The target is a bacterial shikimate kinase: MGGPPGPPRPAGGGFADARRLDRRRRLPHDAVMQLIFLYGPPASGKLTVARALAERTGFAVFHNHLIVDAVGAVFPFGSAPFVRLRESFWHETLVEAARADRSTIFTFAPEPTVTAGFAQRIQHAVNAEGGTVVFVRLTLADAIQDQRIAAADRAAFGKLRSLPLLHDLRSQFAAAEAAMPAARLTIDTGMVAPADAAQMIAASL

The starting binder is a nanobody (VHH), numbered sequentially along its chain: QVQLQESGGGLVQAGGSLRLSCAASGSIISDNIVGWYRQAPGKQREFVAISTLIRTTYAGSVKGRFTISRDNAKNTVYLQMNSLEPEDTAVYYCNVNDGKRQYWGQGTQVTVSA

Backbone model:
């Protein structure tokens, strides 16, 4: 079933849309645009899992730090323009992906600076474009999170030692995570390697 | 509180077969994602097999040799392991995922001698 689809291409072109070539791997319901909303606390391995999942699915990877870093170059983290622009760019990119029938993996860290209801608004907007949103939750034991944070340079925390700040914010991260829509899967990435997590997610799609 | 209990492990010669069972204390098998994982000493827990409502998937190293199945009436998940190799030696854990939580059993040891 690969080869040229009937998408909006100019007349006379024989080019098959690359995203439609993958239909040969799956049954017809795989043609529905999917947004994989992959979320979890800092250091839970979201991008690593997303990249492994992209290798299996061919989906685009849109990790949240692409926008955070771009907007953060101009505006302080958590400031009003930072929050507004970050969420606008996330929202518009994901909606356009749905319009273009471009299945996408979005990585996300629920945390208190994100405006309440953001994930639900994305779900509604993608659904309105005929796509579906699959929420996948990554978890990580606090001790393993501490180890990973201690080894990393965290621009969102500035030049401070990241562990004390992480500990102070942990309850706020947990509260933001509790407000997320129901997940299809929860995966402990302290117990499951990224490639295996990606295989679990792909099998559930 | 749901509990999972694996059984059926043991010592087997290479080329042999074992069937692992995972009994659930609650009615959580029929509608959820179930799977088998294994952990050798000093290594991270690795994927072996997963069954969703619509498909089964296997790790490349076990594909064609292992079969996951479920008996919903008995709240039990199985792993049939054929053509066992020494590299299959590990503690095997069953897993159920209902979207909100992962449930793990205590594990059953499989040891494959050369």
């Amino acid at each position: 079933m690969g080869g040229p689809p009937g998408p909006p291409r100019p007349a006379g072109g024989g080019f098959a849309d690359a995203r439609r070539l993958d239909r040969r791997r799956r049954l017809p319901h795989d043609a529905v645009m999917q947004l994989i909303f992959l979320y979890g606390p800092p250091a839970s391995g979201k991008l690593t899992v997303a990249r492994a999942l992209a290798e299996r699915t061919g989906f685009a990877v849109f990790h949240n730090h692409l926008i955070v870093d771009a907007v953060g170059a101009v505006f302080p983290f958590g400031s009003a323009p930072f929050v507004r622009l970050r969420e606008s760019f996330w929202h518009e990119t994901l909606v356009e992906a749905a319009r273009a029938d471009r299945s996408t993996i979005f990585t996300f860290a629920p945390e208190p600076t994100v405006t309440a209801g953001f994930a639900q608004r994305i779900q509604h907007a993608v659904n309105a474009e005929g796509g579906t949103v699959v929420f996948v939750r990554l978890t990580l034991a606090d001790a393993i999170q501490d180890q990973r944070i201690a080894a990393a340079d965290r621009a969102a925390f500035g030049k401070l030692r990241s562990l004390p700040l992480l500990h102070d914010l942990r309850s706020q991260f947990a509260a933001a995570e509790a407000a997320m829509p129901a997940a299809r899967l929860t995966i402990d990435t302290g117990m499951v390697a990224p490639a295996d997590a990606a295989q679990m997610i792909a099998a559930s799609l | 509180q749901v509990q999972l209990q694996e059984s059926g492990g043991g010592l087997v010669q290479a080329g042999g077969s074992l069937r692992l069972s995972c009994a659930a204390s609650g009615s959580i098998i029929s509608d959820n994602i179930v799977g088998w994982y294994r952990q050798a000493p000093g290594k991270q827990r690795e994927f072996v097999a997963i069954s969703t409502l619509i498909r089964t998937t296997y790790a490349g190293s076990v594909k064609g040799r292992f079969t996951i199945s479920r008996d919903n009436a008995k709240n039990t998940v199985y792993l049939q392991m054929n053509s066992l190799e020494p590299e299959d030696t590990a503690v095997y854990y069953c897993n159920v995922n209902d979207g909100k939580r992962q449930y793990w059993g205590q594990g059953t040891q499989v040891t494959v001698s050369a």

All structures and binding outcomes here are predictions drawn from a modeled interface, not measurements.

The first candidate carries I50W/T52K in the binder's CDR2, where I50 rests against M200 and A203 of a target helix and T52 also meets A203. It comes out behind in the prediction, so the starting sequence remains the working design. The mutant cannot be placed reliably on the target. The larger side chains may crowd the helix, though their effects are not separated.

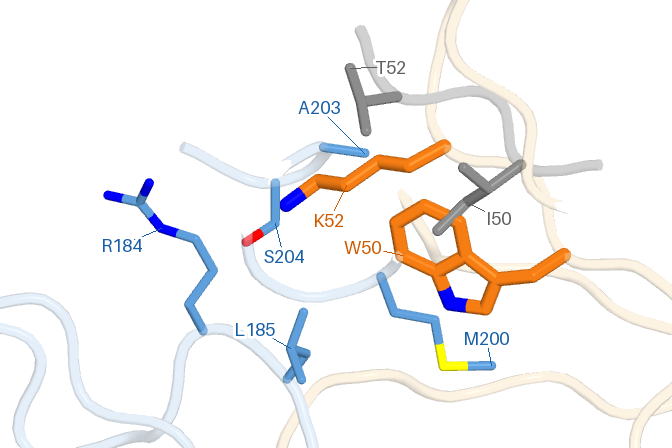
I50W/T52K is shown near target M200, A203 and S204, with old side chains in gray, new ones in orange and target residues in blue. Throughout, dashed lines are the polar contacts of just the one model drawn; the discussion ignores those that don't recur across predictions.

In I54R/Q102M, the CDR2 isoleucine being replaced only grazes target L205, while the CDR3 glutamine hydrogen-bonds to the backbone of target D188. Predicted binding is improved, and this becomes the working design. M102 lies against target I187, D188, V192 and M200, a largely nonpolar patch that plausibly suits a flexible, hydrophobic side chain. R54 contacts L205 and bonds to its backbone, despite the nearby positive charge of target R184. Binder T52 also gains a bond to the target A203 backbone and contact with S204. Either mutation could account for the gain.

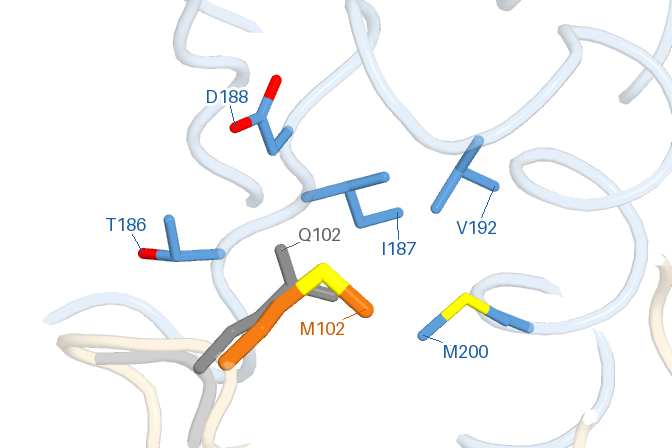
Q102M is shown with target I187, D188, V192 and M200.

K100I/R101Y alters CDR3, where the backbone of K100 hydrogen-bonds to target R137 and R101 brushes target T186. The candidate comes out far behind in the prediction and is dropped. No dependable complex emerges, and the sparse side-chain contacts of the old residues do not explain so large a loss.

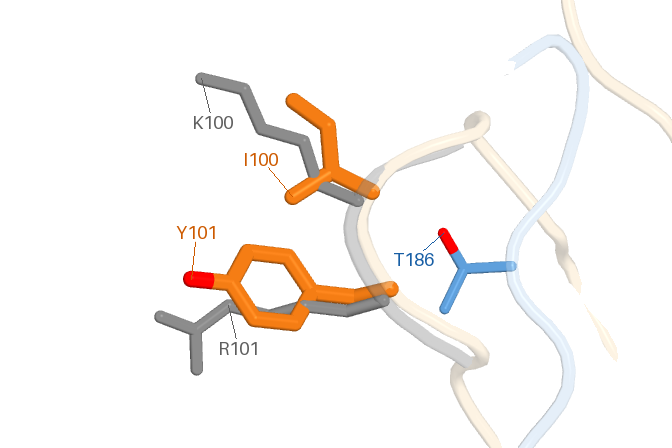
K100I/R101Y is shown beside target T186.

I33A shortens a CDR1 side chain that leans on target L185. Predicted binding is greatly improved, and the mutation joins the working design. A33 scarcely reaches L185, and binder R54 loses its bond to the target L205 backbone, so the contacts offer no direct explanation. One possibility is that removing bulk lets the surrounding loops settle more comfortably against the target.

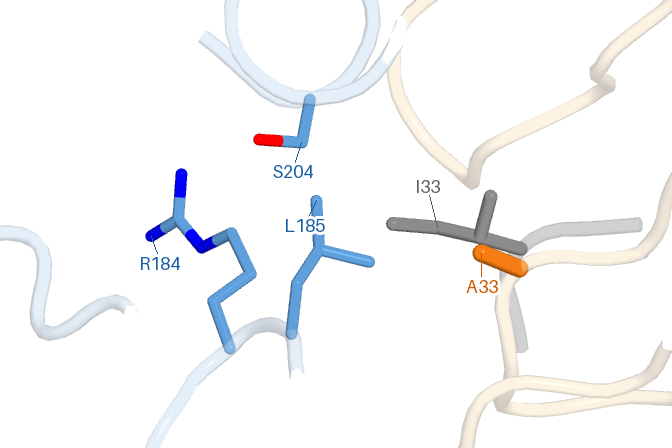
I33A is shown with target R184, L185 and S204.

R55A removes a long, charged CDR2 side chain at a position touching target A203. Predicted binding is essentially unchanged, and the working design keeps R55. Alanine still meets A203, while binder T57 gains contact with that residue and a hydrogen bond to target Q199. The arginine's length and charge seem dispensable, or their loss is offset by these gains.

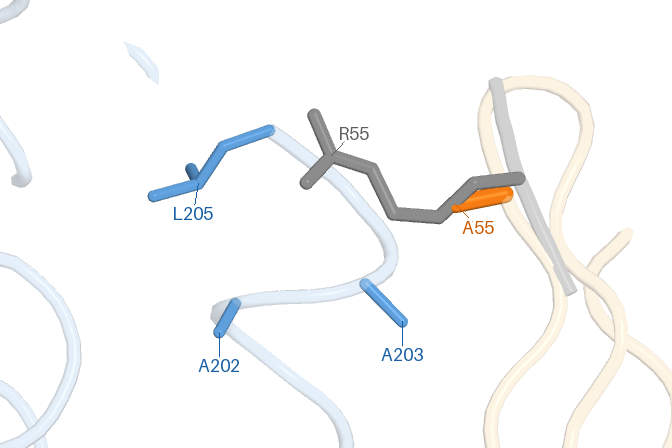
R55A is shown with target A202, A203 and L205.

The next candidate is I50M/A59I/N97I/G99P. In CDR2, I50 contacts target M200 and A59 just reaches Q199; in CDR3, N97 rests on target L185 and hydrogen-bonds to the T186 backbone, while the G99 backbone also bonds to T186. Predicted binding is sharply reduced, and none of the mutations is kept. The model finds no convincing arrangement. Isoleucine has no polar side-chain group and proline no backbone NH, so attachment to the target strand may suffer, although no mutation is isolated.

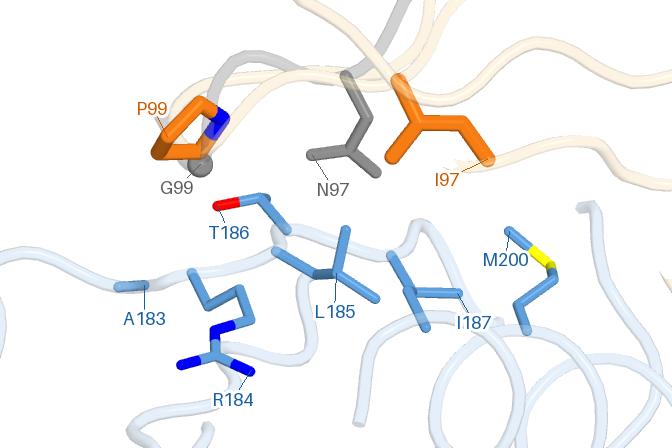
N97I and G99P are shown along target R184, L185, T186 and I187.

G99K alone adds a side chain to the CDR3 glycine whose backbone bonds to target T186. This candidate falls behind in the prediction, and glycine stays. The backbone bond survives, and K99 now lies against target R184. Bringing positive charges together may be costly, or the loop may need a conformation that glycine adopts most easily.

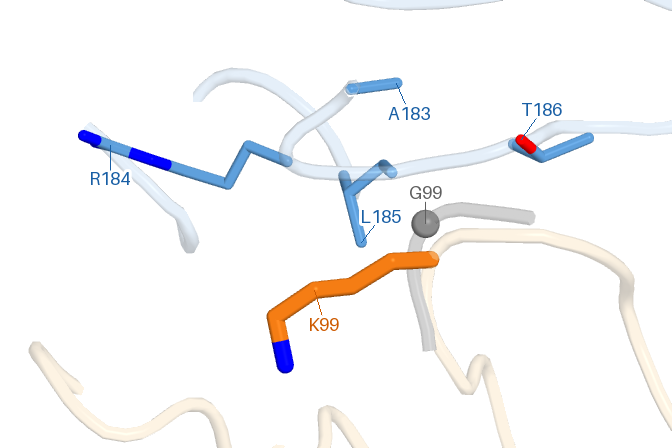
G99K is shown with target A183, R184, L185 and T186.

I28S/S30A/T57D/K100R spans all three binder loops. I28 and S30 in CDR1 have no lasting target contact, T57 in CDR2 touches target Q199, and K100 in CDR3 bonds through its backbone to target R137. The candidate comes out ahead in the prediction, and all four mutations enter the working design. D57 adds a hydrogen bond to Q199, R100 preserves the backbone bond, and S28 and A30 remain unengaged. Framework Y37 also gains contact with target V192. A carboxylate is a good partner for a glutamine amide, making D57 a plausible but unproven source of the gain.

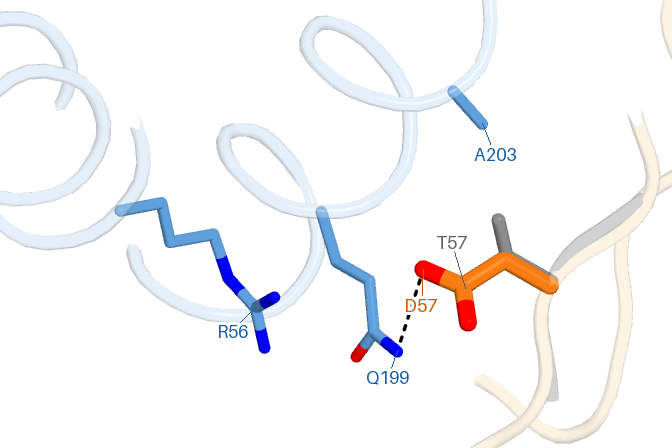
T57D is shown with target R56, Q199 and A203.

A59S/N97L changes the CDR2 alanine at the fringe of target Q199 and the CDR3 asparagine that engages target L185 and the T186 backbone. Predicted binding is greatly reduced, and the pair is discarded. The binder's placement becomes uncertain. Leucine is close to asparagine in size but cannot hydrogen-bond through its side chain, a likely cost, though A59S may contribute.

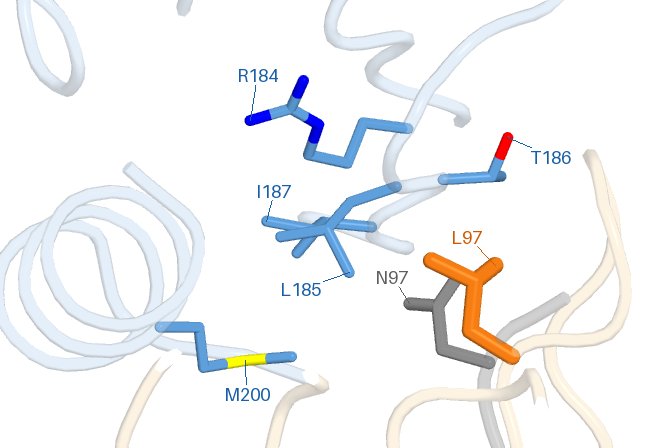
N97L, laid onto the earlier design's pose, is shown with target L185, T186 and I187.

N97R changes only that asparagine, with its hold on target L185 and T186. The prediction puts it far behind the working design, which keeps N97. No trustworthy geometry is available, but a change at this position is evidently enough to upset the modeled complex. Arginine may be too long to reproduce the bond to the strand, and its charge may be unwelcome near target R137 and R184.

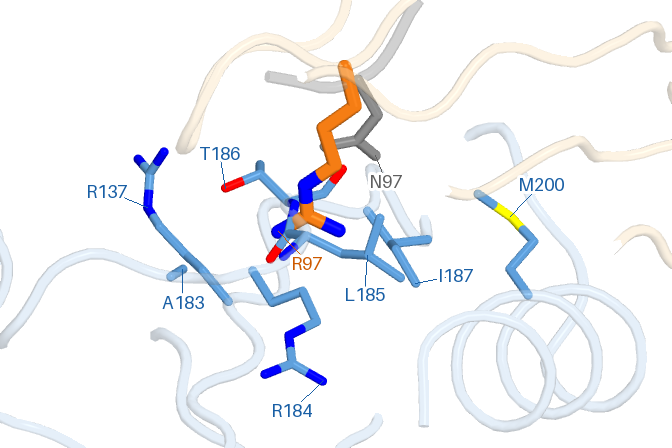
N97R, overlaid on the earlier design's pose, is shown with target R137, R184, L185 and T186.

In A33I/G99S/R101G/M102E, the outgoing A33 and R101 lightly touch target L185 and T186, respectively, G99 bonds to T186, and M102 covers the patch around target I187, V192 and M200. Predicted binding is reduced, and the working design stands. I33 contacts target R184 and L185, while S99 loses steady contact. E102 leaves the patch, meeting T186 and bonding to the target D188 backbone. Binder Y37 also lets go of V192, and R54 of target S204. Lost hydrophobic packing and renewed bulk at position 33 may both contribute.

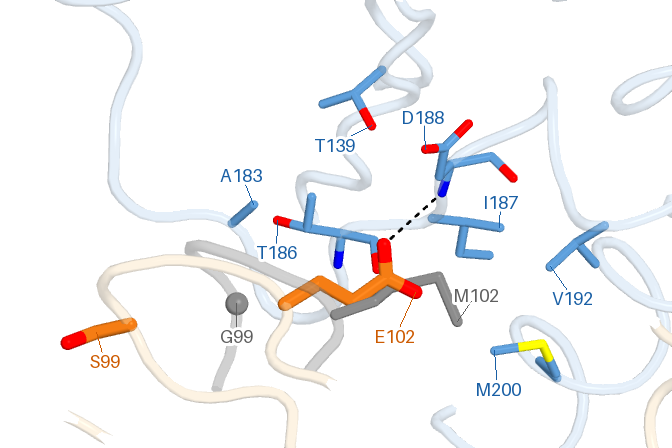
M102E and G99S are shown with target T186, I187, D188, V192 and M200.

I50P/T52I/R54N/N97Q replaces three CDR2 residues that together contact target M200, A203, S204 and L205, along with the CDR3 asparagine bonded to target T186. It comes out far behind in the prediction and is set aside. There is no well-defined complex to inspect. Proline could distort the binder's strand, and glutamine's extra methylene could misplace the amide, but the causes cannot be separated.

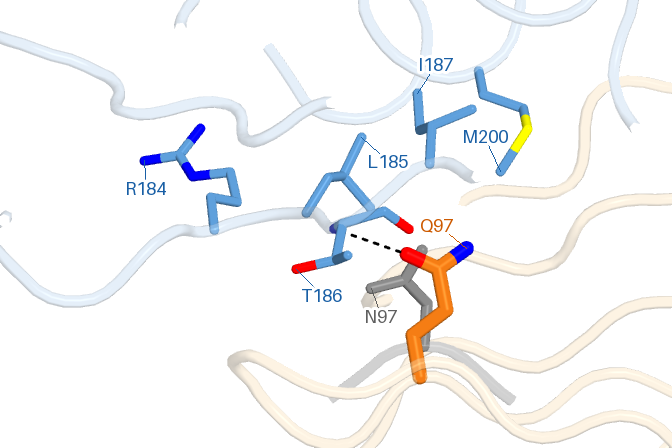
N97Q is shown with target L185, T186 and I187.

A33M/I50F/A59S/G99H enlarges binder residues that respectively skim target L185, rest on M200, skim Q199 and bond to T186. Predicted binding is strongly reduced, so nothing is carried forward. The model settles on no clear orientation. Crowding is a reasonable guess, consistent with the earlier single mutations at positions 33 and 99.

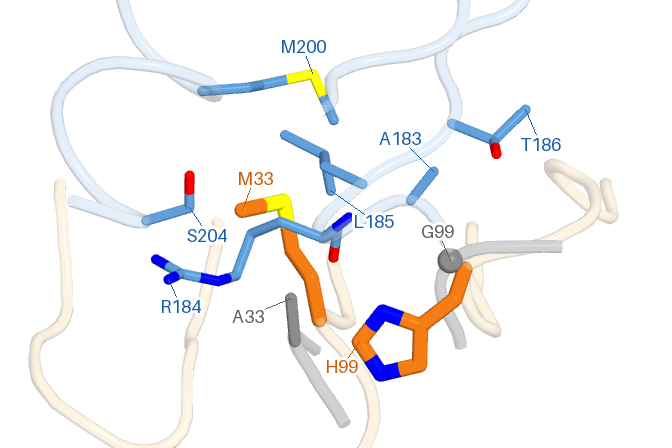
G99H and A33M are shown with target R184, L185, T186 and S204.

N32D/A33I/D57Y/R101G follows. Binder N32 in CDR1 has no stable target partner, A33 and R101 lie at the edge of target L185 and T186, and D57 hydrogen-bonds to target Q199. This candidate lands far behind in the prediction and is not adopted. Y57 contacts target Q199 and A203 without the hydrogen bond, while D32 and G101 add no contacts. I33 reaches target L185 and S204, and binder R54 loses both its bond and its packing at S204, also moving away from target R184. The isoleucine may displace R54, compounding the loss at Q199.

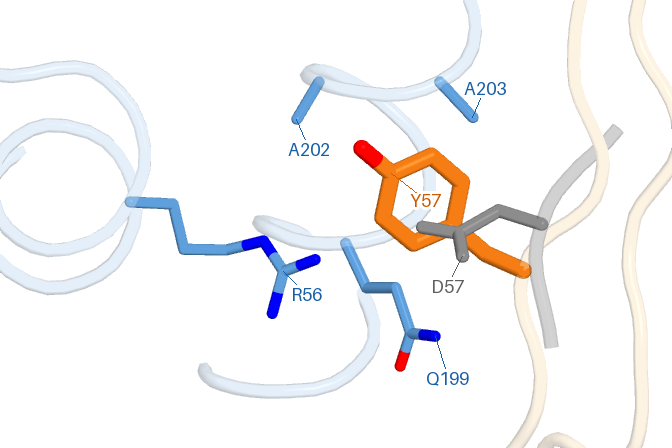
D57Y is shown with target R56, Q199, A202 and A203.

N97T puts a shorter polar residue where the binder's asparagine meets target L185 and the T186 backbone. Predicted binding is reduced, and N97 is retained. T97 still bonds to that backbone, and binder D98 gains a backbone-to-backbone bond with T186, but the L185 contact disappears. A hydrogen bond alone thus appears insufficient to match asparagine, whose shape also allows packing.

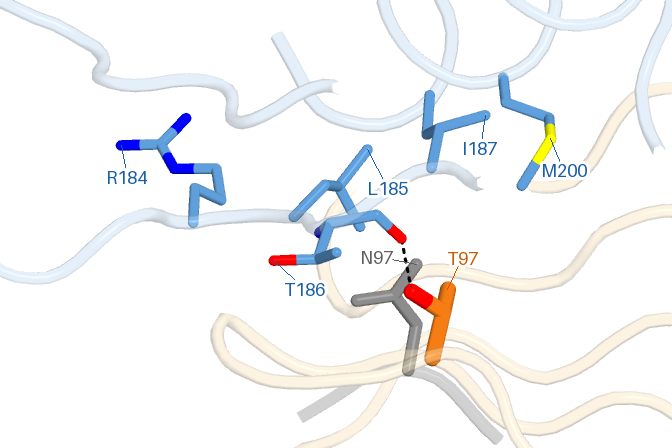
N97T is shown with target L185, T186 and I187.

A33L/T52L/G99W/R101H affects the binder's marginal contacts at positions 33 and 101, the G99 bond to target T186, and T52, which sits against target A203 and S204 and bonds to the A203 backbone. The candidate comes out far behind in the prediction, leaving the working design as it is. Its position on the target is unresolved. Loss of the threonine hydroxyl and added bulk at positions 33 and 99 are all possible causes.

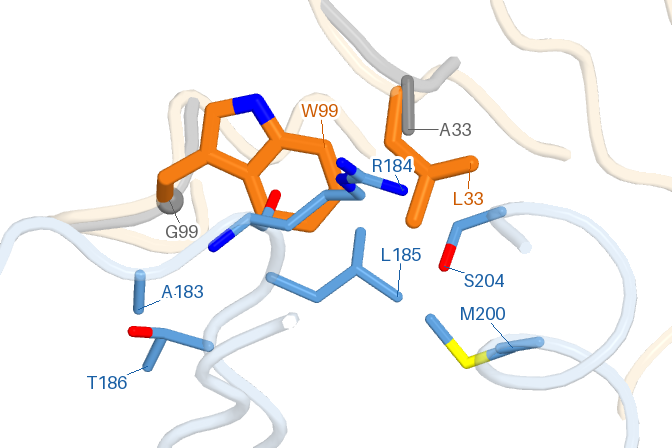
G99W and A33L, laid onto the earlier design's pose, are shown with target R184, L185, T186 and S204.

G99V/M102N replaces the CDR3 glycine bonded to target T186 and the methionine lying across target I187, D188, V192 and M200. Predicted binding is heavily reduced, and both mutations are dropped. New contacts cannot be assigned with confidence. Branched valine may restrict the loop, while short, polar asparagine probably covers the nonpolar patch poorly.

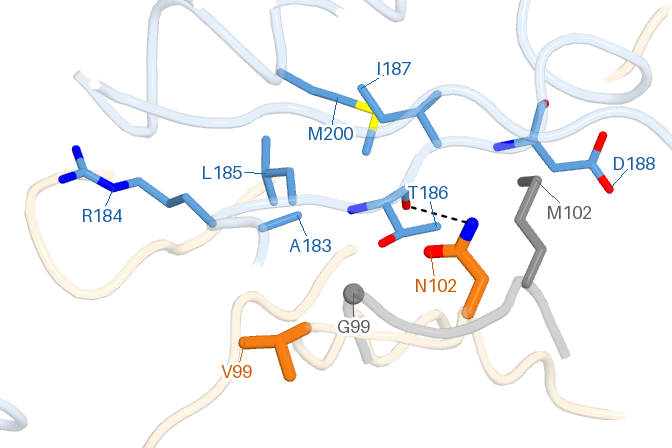
M102N and G99V are shown with target T186, I187, D188, V192 and M200.

N32D by itself adds a negative charge at a CDR1 position with no persistent target contact. Predicted binding is about unchanged, and the working design keeps N32. D32 likewise stays clear of the target, which probably explains the neutral result; binder M102 picks up contact with target T186 without evident benefit.

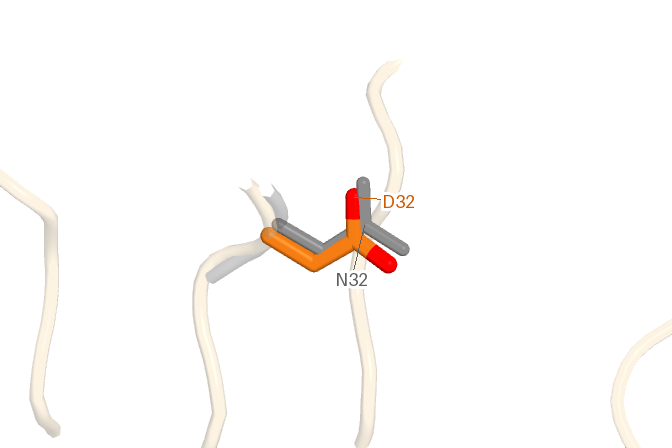
N32D is shown with no target residue near enough to draw.

The best design overall carries I28S/S30A/I33A/I54R/T57D/K100R/Q102M. It comes out far ahead of the starting binder in the prediction, with a confidently modeled interface. Its sequence is: QVQLQESGGGLVQAGGSLRLSCAASGSSIADNAVGWYRQAPGKQREFVAISTLRRTDYAGSVKGRFTISRDNAKNTVYLQMNSLEPEDTAVYYCNVNDGRRMYWGQGTQVTVSA

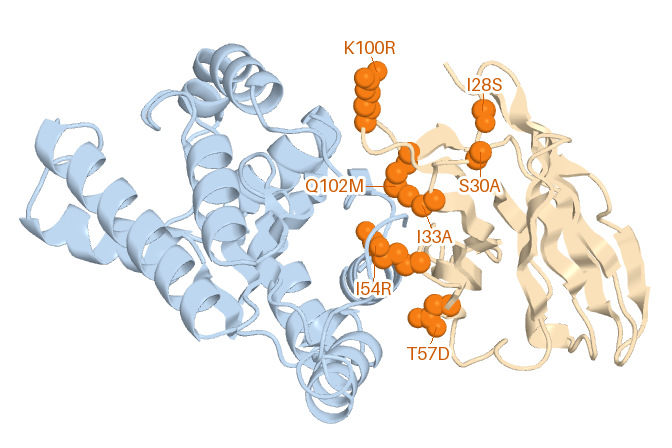
The whole final complex is shown with the target in pale blue, the binder in pale orange and side chains that differ from the start as orange spheres.

The predictions favor a binder that engages both the target's L185–D188 strand and its D196–S204 helix. Along the strand, they favor asparagine at binder position 97, which combines packing with a bond to the T186 backbone, glycine at 99, and a small residue such as alanine at 33. Single mutations support each of these preferences. Combined mutations suggest a flexible, hydrophobic residue such as methionine at 102, covering target I187, V192 and M200.

Along the helix, the favored design uses binder F47 and I50 to cover target M200, while T52, R54 and D57 hydrogen-bond to target A203, S204 and Q199, respectively. Framework Y37 and W104 add aromatic contacts with target V192 and M191. None of these positions is tested alone, whereas binder positions 32 and 55 each tolerate the one substitution tried. The predictions argue against replacing N97 or adding bulk at 33 or 99 and, less directly, against large aromatics at 50 or polar side chains at 102.